Side-chain swaps in a minibinder for a SnoaL-like protein

The target is a SnoaL-like domain-containing protein from Pseudomonadota.

Target sequence: MLKKSIVAFALFCALTPAVFAGNSENEQLNKKNVIDFYNKALNDKDFAAARPYLGDRYVQHNPMAKDGVAGFEQFIAFLKNKYPDSHSDIKQAFVDGDHVILHVEVTGREPGVTRAIIDIFRVDEQHKIVEHWDVTQNVPQKTASGNGMF

Starting binder: NNLEEEAEELIKKFQDMAAFIVDDVLDYLGSDDDLDDDAADLAFAVAKYRFEQYVQTFALDDELEALVEDAVDEIKDDMEKAIRKFYAESR

Co-folded model of the target and the binder:
């Protein structure tokens, strides 16, 4: 009992730090992969470099975007052709299990327009990106709070 | 007066941005081969949303908003006409 309790507690404490570190390592890998993907796709506009980060499916929930990996490829080609100098500046990044959330400032698309975006990505067990949502708002010239959106 | 001049300048900015948005939406969504009335509805919904977001960034006071309100509505109607013409001609 005591050896089992100490081994279970020590394994729980040793496995608990390793298990929690393993979960934290998986979360940090998920967050890193999403950030790397986002920069390769949205900033470099390099779908070929971004493609290895995507799973076989890419379920898109943006109501203004086309679904799937093919839809994402088409969007990146569109950005590269029309907005090669647009920039997505990741202000904050959060992870909870298999979901990664980015708070992003986007410039260089519509003239004189800044966008604030919350992007949410889900990754699979192979740490591949398989699902995406976002909410987008254009940044007003003034805000009631006076603090802007970033 | 200066307020009416400011409204005229804003209306021109709104017209220019609306035209930009229409071209942008048609470049992105109008490149597919499935160009039916549902596709036109989606393209207009996207363009209208983006234009309305643009107008909102100016945080207009009540007097200026009143001076531009009818023009904003006409611009949205013109955006719809341009988009539906594209889809009708592309079938």
């Amino acid at each position: 009992m005591l050896k089992k309790s100490i081994v279970a507690f020590a394994l729980f404490c040793a496995l608990t730090p390793a298990v929690f570190a393993g979960n934290s390592e998986n979360e940090q890998l998920n967050k890193k992969n999403v950030i790397d993907f986002y920069n390769k796709a949205l900033n470099d506009k390099d779908f070929a470099a971004a493609r290895p980060y995507l799973g076989d499916r890419y379920v898109q929930h943006n109501p203004m975007a086309k679904d799937g990996v093919a839809g994402f490829e088409q969007f990146i080609a569109f950005l590269k052709n029309k907005y090669p100098d647009s920039h997505s500046d990741i202000k904050q990044a959060f992870v909870d299990g298999d979901h990664v959330i980015l708070h992003v400032e986007v410039t260089g698309r519509e003239p004189g327009v800044t966008r604030a975006i919350i992007d949410i990505f889900r990754v699979d067990e192979q740490h591949k990106i398989v699902e995406h949502w976002d909410v987008t708002q254009n940044v007003p010239q003034k805000t009631a709070s006076g603090n802007g959106m970033f | 007066n200066n307020l009416e001049e400011e409204a005229e300048e804003l209306i021109k900015k709104f017209q220019d941005m609306a035209a930009f948005i229409v071209d942008d939406v048609l470049d992105y969504l109008g490149s597919d081969d499935d160009l039916d009335d549902d596709a036109a509805d989606l393209a207009f919904a996207v363009a209208k949303y983006r234009f309305e977001q643009y107008v909102q960034t100016f945080a207009l006071d009540d007097e200026l908003e009143a001076l531009v309100e009818d023009a904003v509505d006409e611009i949205k109607d013109d955006m719809e006409k341009a988009i539906r013409k594209f889809y009708a001609e592309s079938r």

All structures and outcomes here are computed predictions, with no experimental confirmation.

1. What does D to E at position 27, in the binder's first helix, do? Result: The candidate is expected to bind about as well as the starting design, which remains the reference. The longer acid keeps the salt bridge to target K82 and reaches F78 and N81, but contacts lost by binder Y49 and Q53 may offset that.

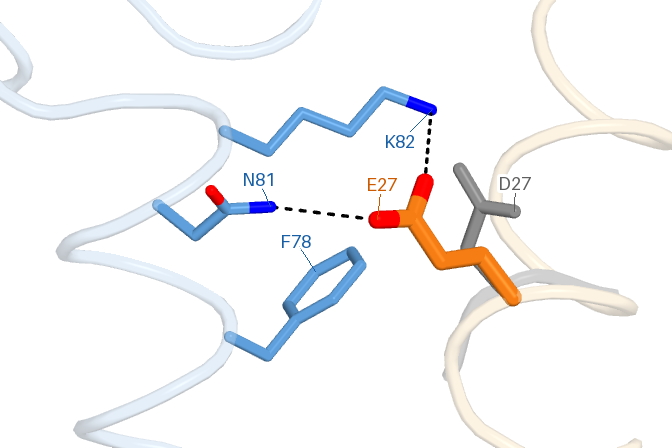
D to E at position 27 beside target F78, N81 and K82, with the old side chain gray, the new one orange and target residues blue. Dashes in these pictures mark polar contacts in a single prediction; some don't hold up in repeat predictions, and the text doesn't count them.

2. What about D to P at position 24, L to F at 29 and V to P at 46? Result: Predicted binding hardly changes, and the reference stays. Binder P24 still rests against target F78 and Y83 but gives up a salt bridge and a hydrogen bond. New packing, including binder F29 against target K66, may compensate.

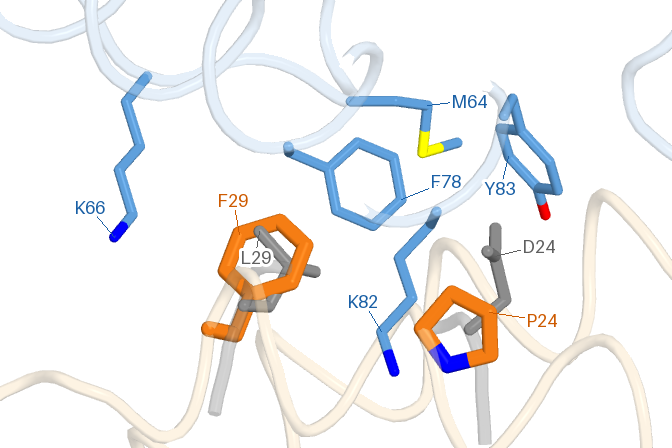
D to P at position 24 and L to F at 29, near target K66, F78, K82 and Y83.

3. Does T to S at position 57, late in the second helix, matter? Result: This candidate is expected to be a stronger binder and becomes the reference. Serine, a methyl group smaller, keeps the backbone hydrogen bond to target Q141 and loses packing on N138 and P140. The contacts do not explain the gain.

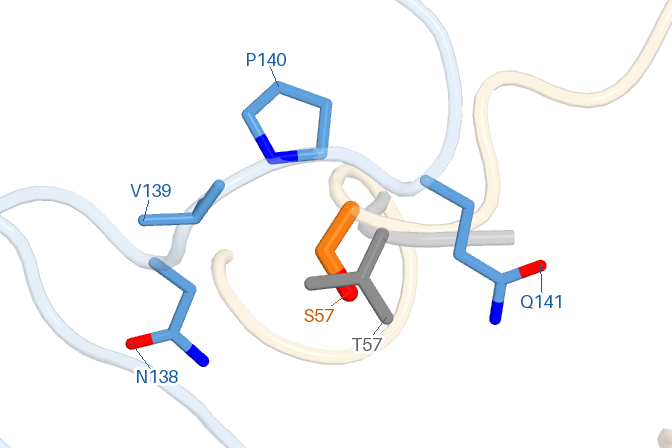
T to S at position 57, beside target N138, P140 and Q141.

4. What follows from E to Q at position 8, F to I at 58 and E to K at 65? Result: Expected binding is much the same, so the swaps are dropped. Binder positions 8 and 65 have no lasting target contact, and I58 only grazes target Q141, suggesting that the ring's packing there is dispensable.

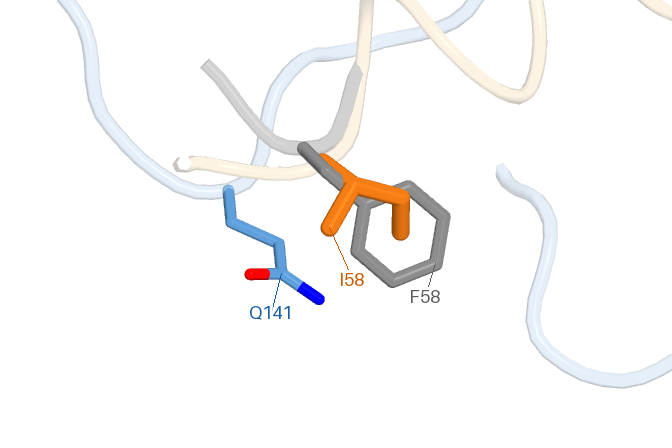
F to I at position 58, beside target Q141.

5. How do M to I at position 17, D to E at 32 and F to D at 58 fare? Result: A weaker binder is expected. Binder positions 17 and 58 lose hold of target E110 and Q141, while loop residue 32 trades its salt bridge with target K66 for a hydrogen bond to Q74. Binder S57 also loses its backbone bond, so several losses could be responsible.

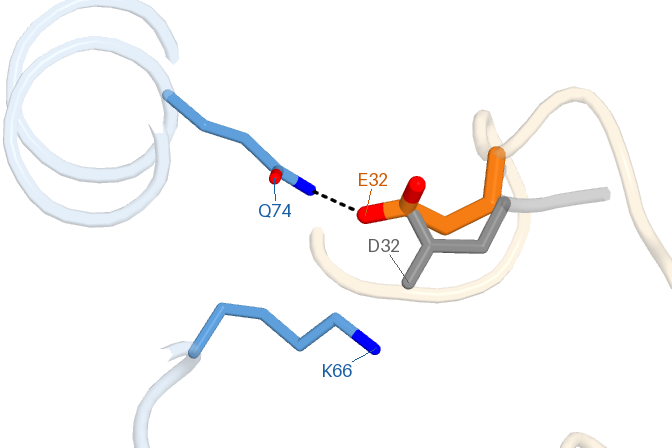
D to E at position 32, with target K66 and Q74.

6. What happens with M to K at position 17, in the first helix? Result: The candidate is expected to be a weaker binder. Lysine adds a salt bridge to target E110 and a hydrogen bond to the P111 backbone. These may not repay the cost of stripping water from a charge, though contacts also shift elsewhere.

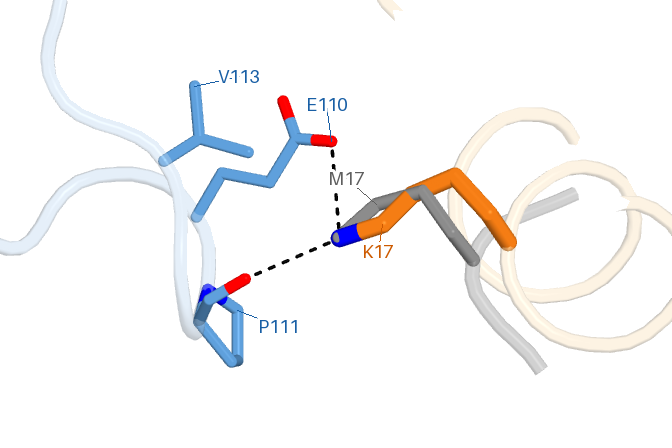
M to K at position 17, near target E110, P111 and V113.

7. What comes of F to K at position 20, Y to F at 28 and F to T at 58? Result: Binding is predicted to stay about level, and the reference holds. Binder F28 loses the hydroxyl's bond to the target K66 backbone but still lies against F75 and F78, so the ring may be what counts. Binder positions 20 and 58 both shed packing.

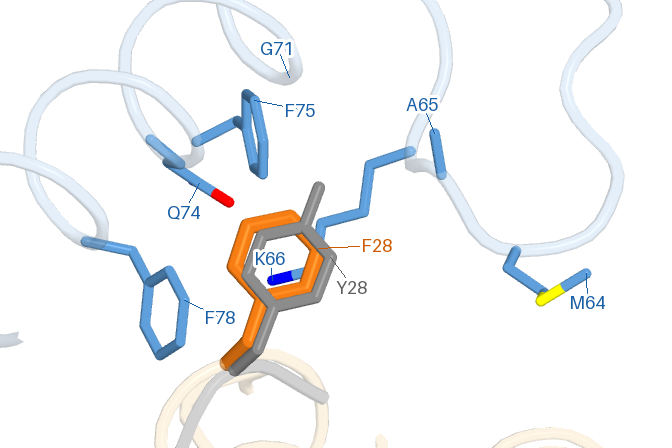
Y to F at position 28, among target K66, Q74, F75 and F78.

8. How about D to S at position 32, V to W at 46 and Y to I at 54? Result: Together they are expected to make a weaker binder. A hydrogen bond replaces the salt bridge to target K66. Binder W46 and I54 still meet target M64 and V113, but binder Y49 loses its packing on M64, perhaps crowded by tryptophan. No single swap can be blamed.

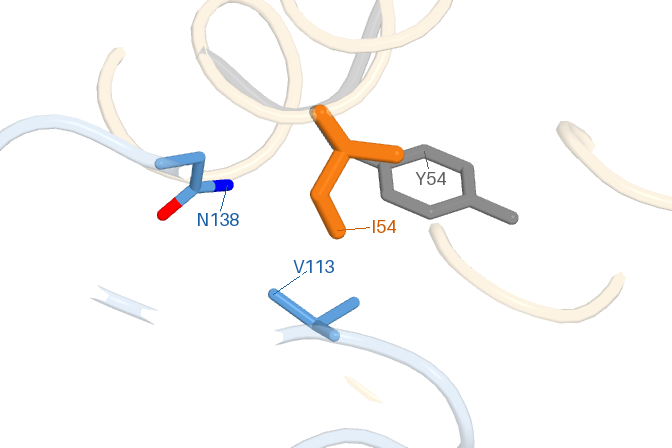
Y to I at position 54, near target V113 and N138.

9. Where do D to Q at position 24, Y to L at 28 and V to K at 46 lead? Result: A much weaker binder is expected. Binder Q24 lacks aspartate's polar links to target K82 and Y83, and binder L28 loses target K66 and F75. Binder K46 also puts a charge against the target's nonpolar M64. Any of these could contribute.

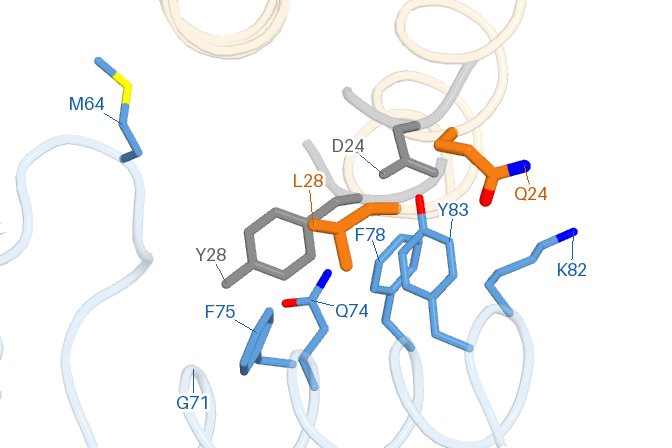
Y to L at position 28 and D to Q at 24, facing target F75, F78, K82 and Y83.

10. What is the effect of E to A at position 8, F to I at 20 and L to F at 42? Result: The candidate is expected to be a stronger binder, and all three swaps enter the reference. Binder I20 retains only target P111, binder F42 brushes target P63 and M64, and binder A8 makes no stable contact. Nothing here clearly accounts for the improvement.

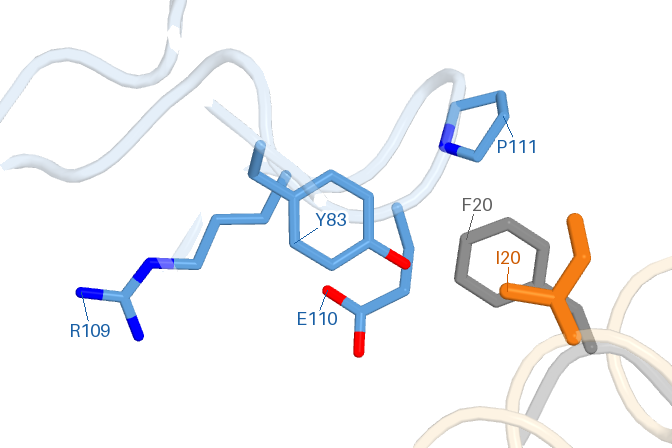
F to I at position 20, near target Y83, E110 and P111.

11. What if the first helix takes I to K at position 20, D to K at 27 and Y to E at 28? Result: This is expected to be a far weaker binder. No reliable bound arrangement emerges, so the new contacts are unknown. Plausibly, binder K27 repels target K82, and glutamate suits target F75 and F78 poorly.

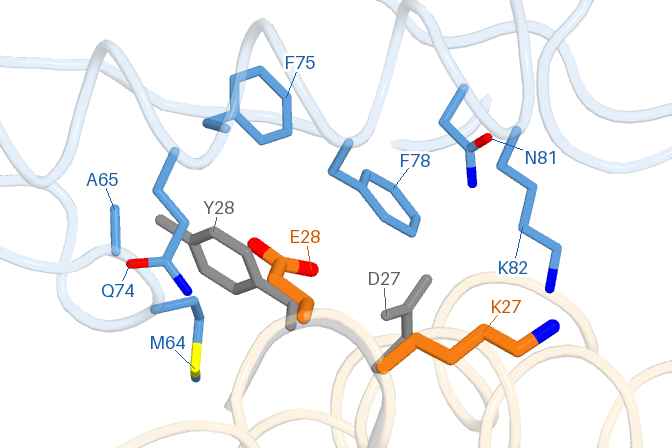
Y to E at position 28 and D to K at 27, with target F75, F78 and K82.

12. How do R to H at position 50, F to Q at 58 and A to S at 59 play out? Result: A stronger binder is expected, and it becomes the reference. Binder H50 hydrogen bonds to target R115, where arginine had brought like charges together. Binder Q58 bonds to target Q141, and S59, in the following loop, to the backbone of target Q141 and K142. Reduced repulsion and new polar pairing may both help.

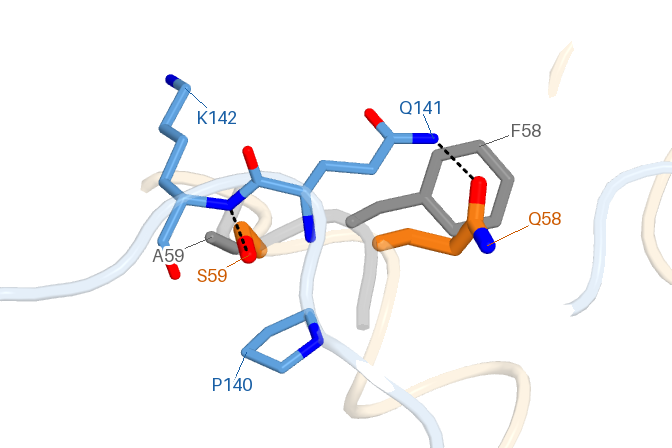
A to S at position 59 and F to Q at 58, along target P140, Q141 and K142.

13. What do F to L at position 42, S to I at 59 and E to K at 65 bring? Result: The expectation is a weaker binder. In the reference, binder F42 now sits against target M64, A65 and K66, and leucine loses that patch. Binder I59 lacks serine's hydrogen bonds, while K65 stays off the interface. Either loss could matter.

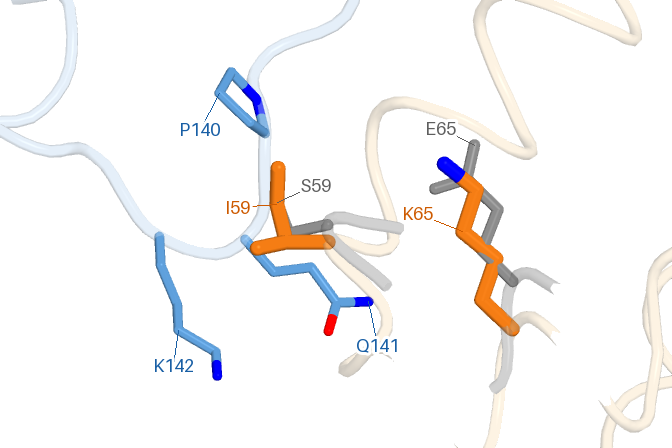
S to I at position 59 and E to K at 65, with target P140, Q141 and K142.

14. What does D to V at position 24 do alone? Result: It is expected to give a much weaker binder. Valine touches target F78, K82 and Y83 but forms no salt bridge or hydrogen bond, and binder Y28 loses its hydrogen bonds too. Since candidate 2 tolerates proline here alongside other swaps, the cost may involve the disturbance of Y28 as well as the missing acid.

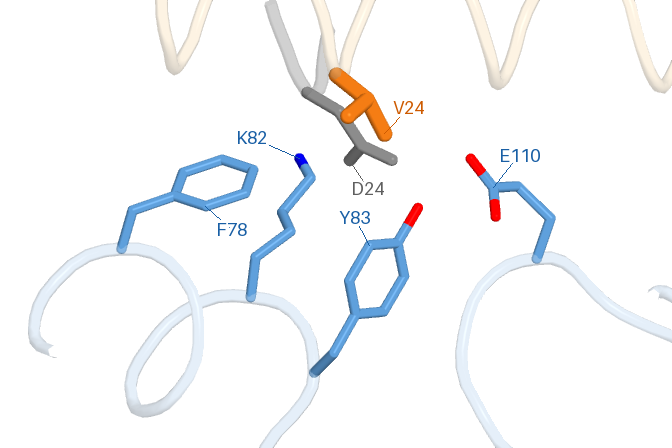
D to V at position 24, beside target F78, K82 and Y83.

15. And I to F at position 20, H to R at 50 and Q to Y at 58? Result: This candidate is expected to be a far weaker binder. Binder F20 regains packing and R50 a salt bridge to target E110, but hydrogen bonds to target R115 and Q141 disappear. Those losses, with renewed repulsion from R115, may outweigh the gains.

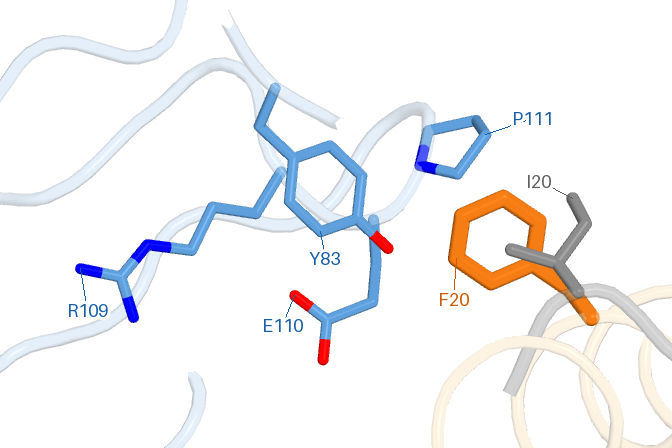
I to F at position 20, near target Y83, E110 and P111.

16. What happens with D to P at position 23, F to L at 42 and Y to I at 49? Result: A much weaker binder is expected, and it cannot be placed on the target with confidence. Proline may disrupt the first helix, while the other swaps remove rings that lay against target M64.

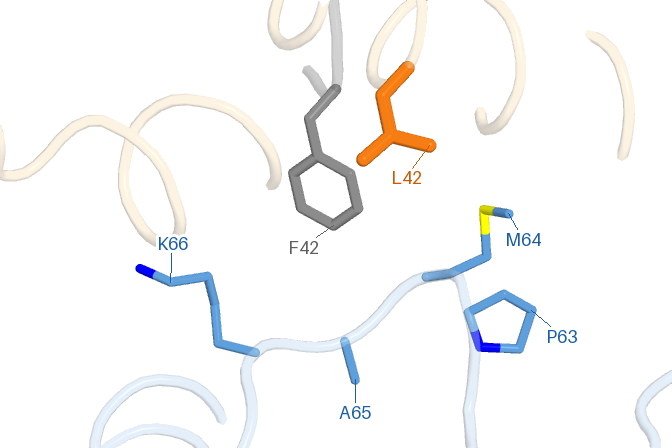
F to L at position 42, laid onto the earlier design's pose near target P63, M64, A65 and K66.

The best design overall is candidate 12, which also carries the swaps of candidates 3 and 10. It is expected to be a much stronger binder than the starting design, and its interface is confidently predicted.

Final binder: NNLEEEAAELIKKFQDMAAIIVDDVLDYLGSDDDLDDDAADFAFAVAKYHFEQYVQSQSLDDELEALVEDAVDEIKDDMEKAIRKFYAESR

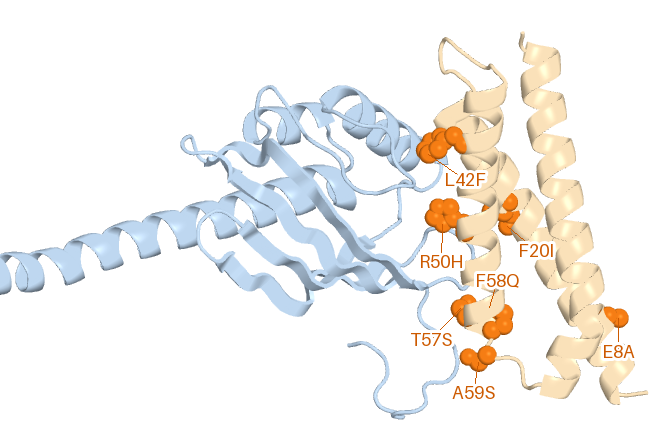
The final complex, with the target pale blue, the binder pale orange and side chains that differ from the start as orange spheres.

What does this target want? Along the binder's first helix, the predictions favor aspartate at 24 and an acid at 27 facing target K82, plus an aromatic ring at 28 against target F75 and F78. Binder D32 pairs with target K66, while binder F42 and Y49 cover target M64. Further along, they favor histidine at 50 beside target R115, serine at 57, and glutamine and serine at 58 and 59 to hydrogen bond with target Q141 and K142. Most of these preferences rest on combined swaps, so individual credit is uncertain.

Single swaps argue against valine at 24 and lysine at 17. With less certainty, the predictions also disfavor removing the rings at 28, 42 and 49, or returning a positive charge to position 50, even when it brings an extra salt bridge.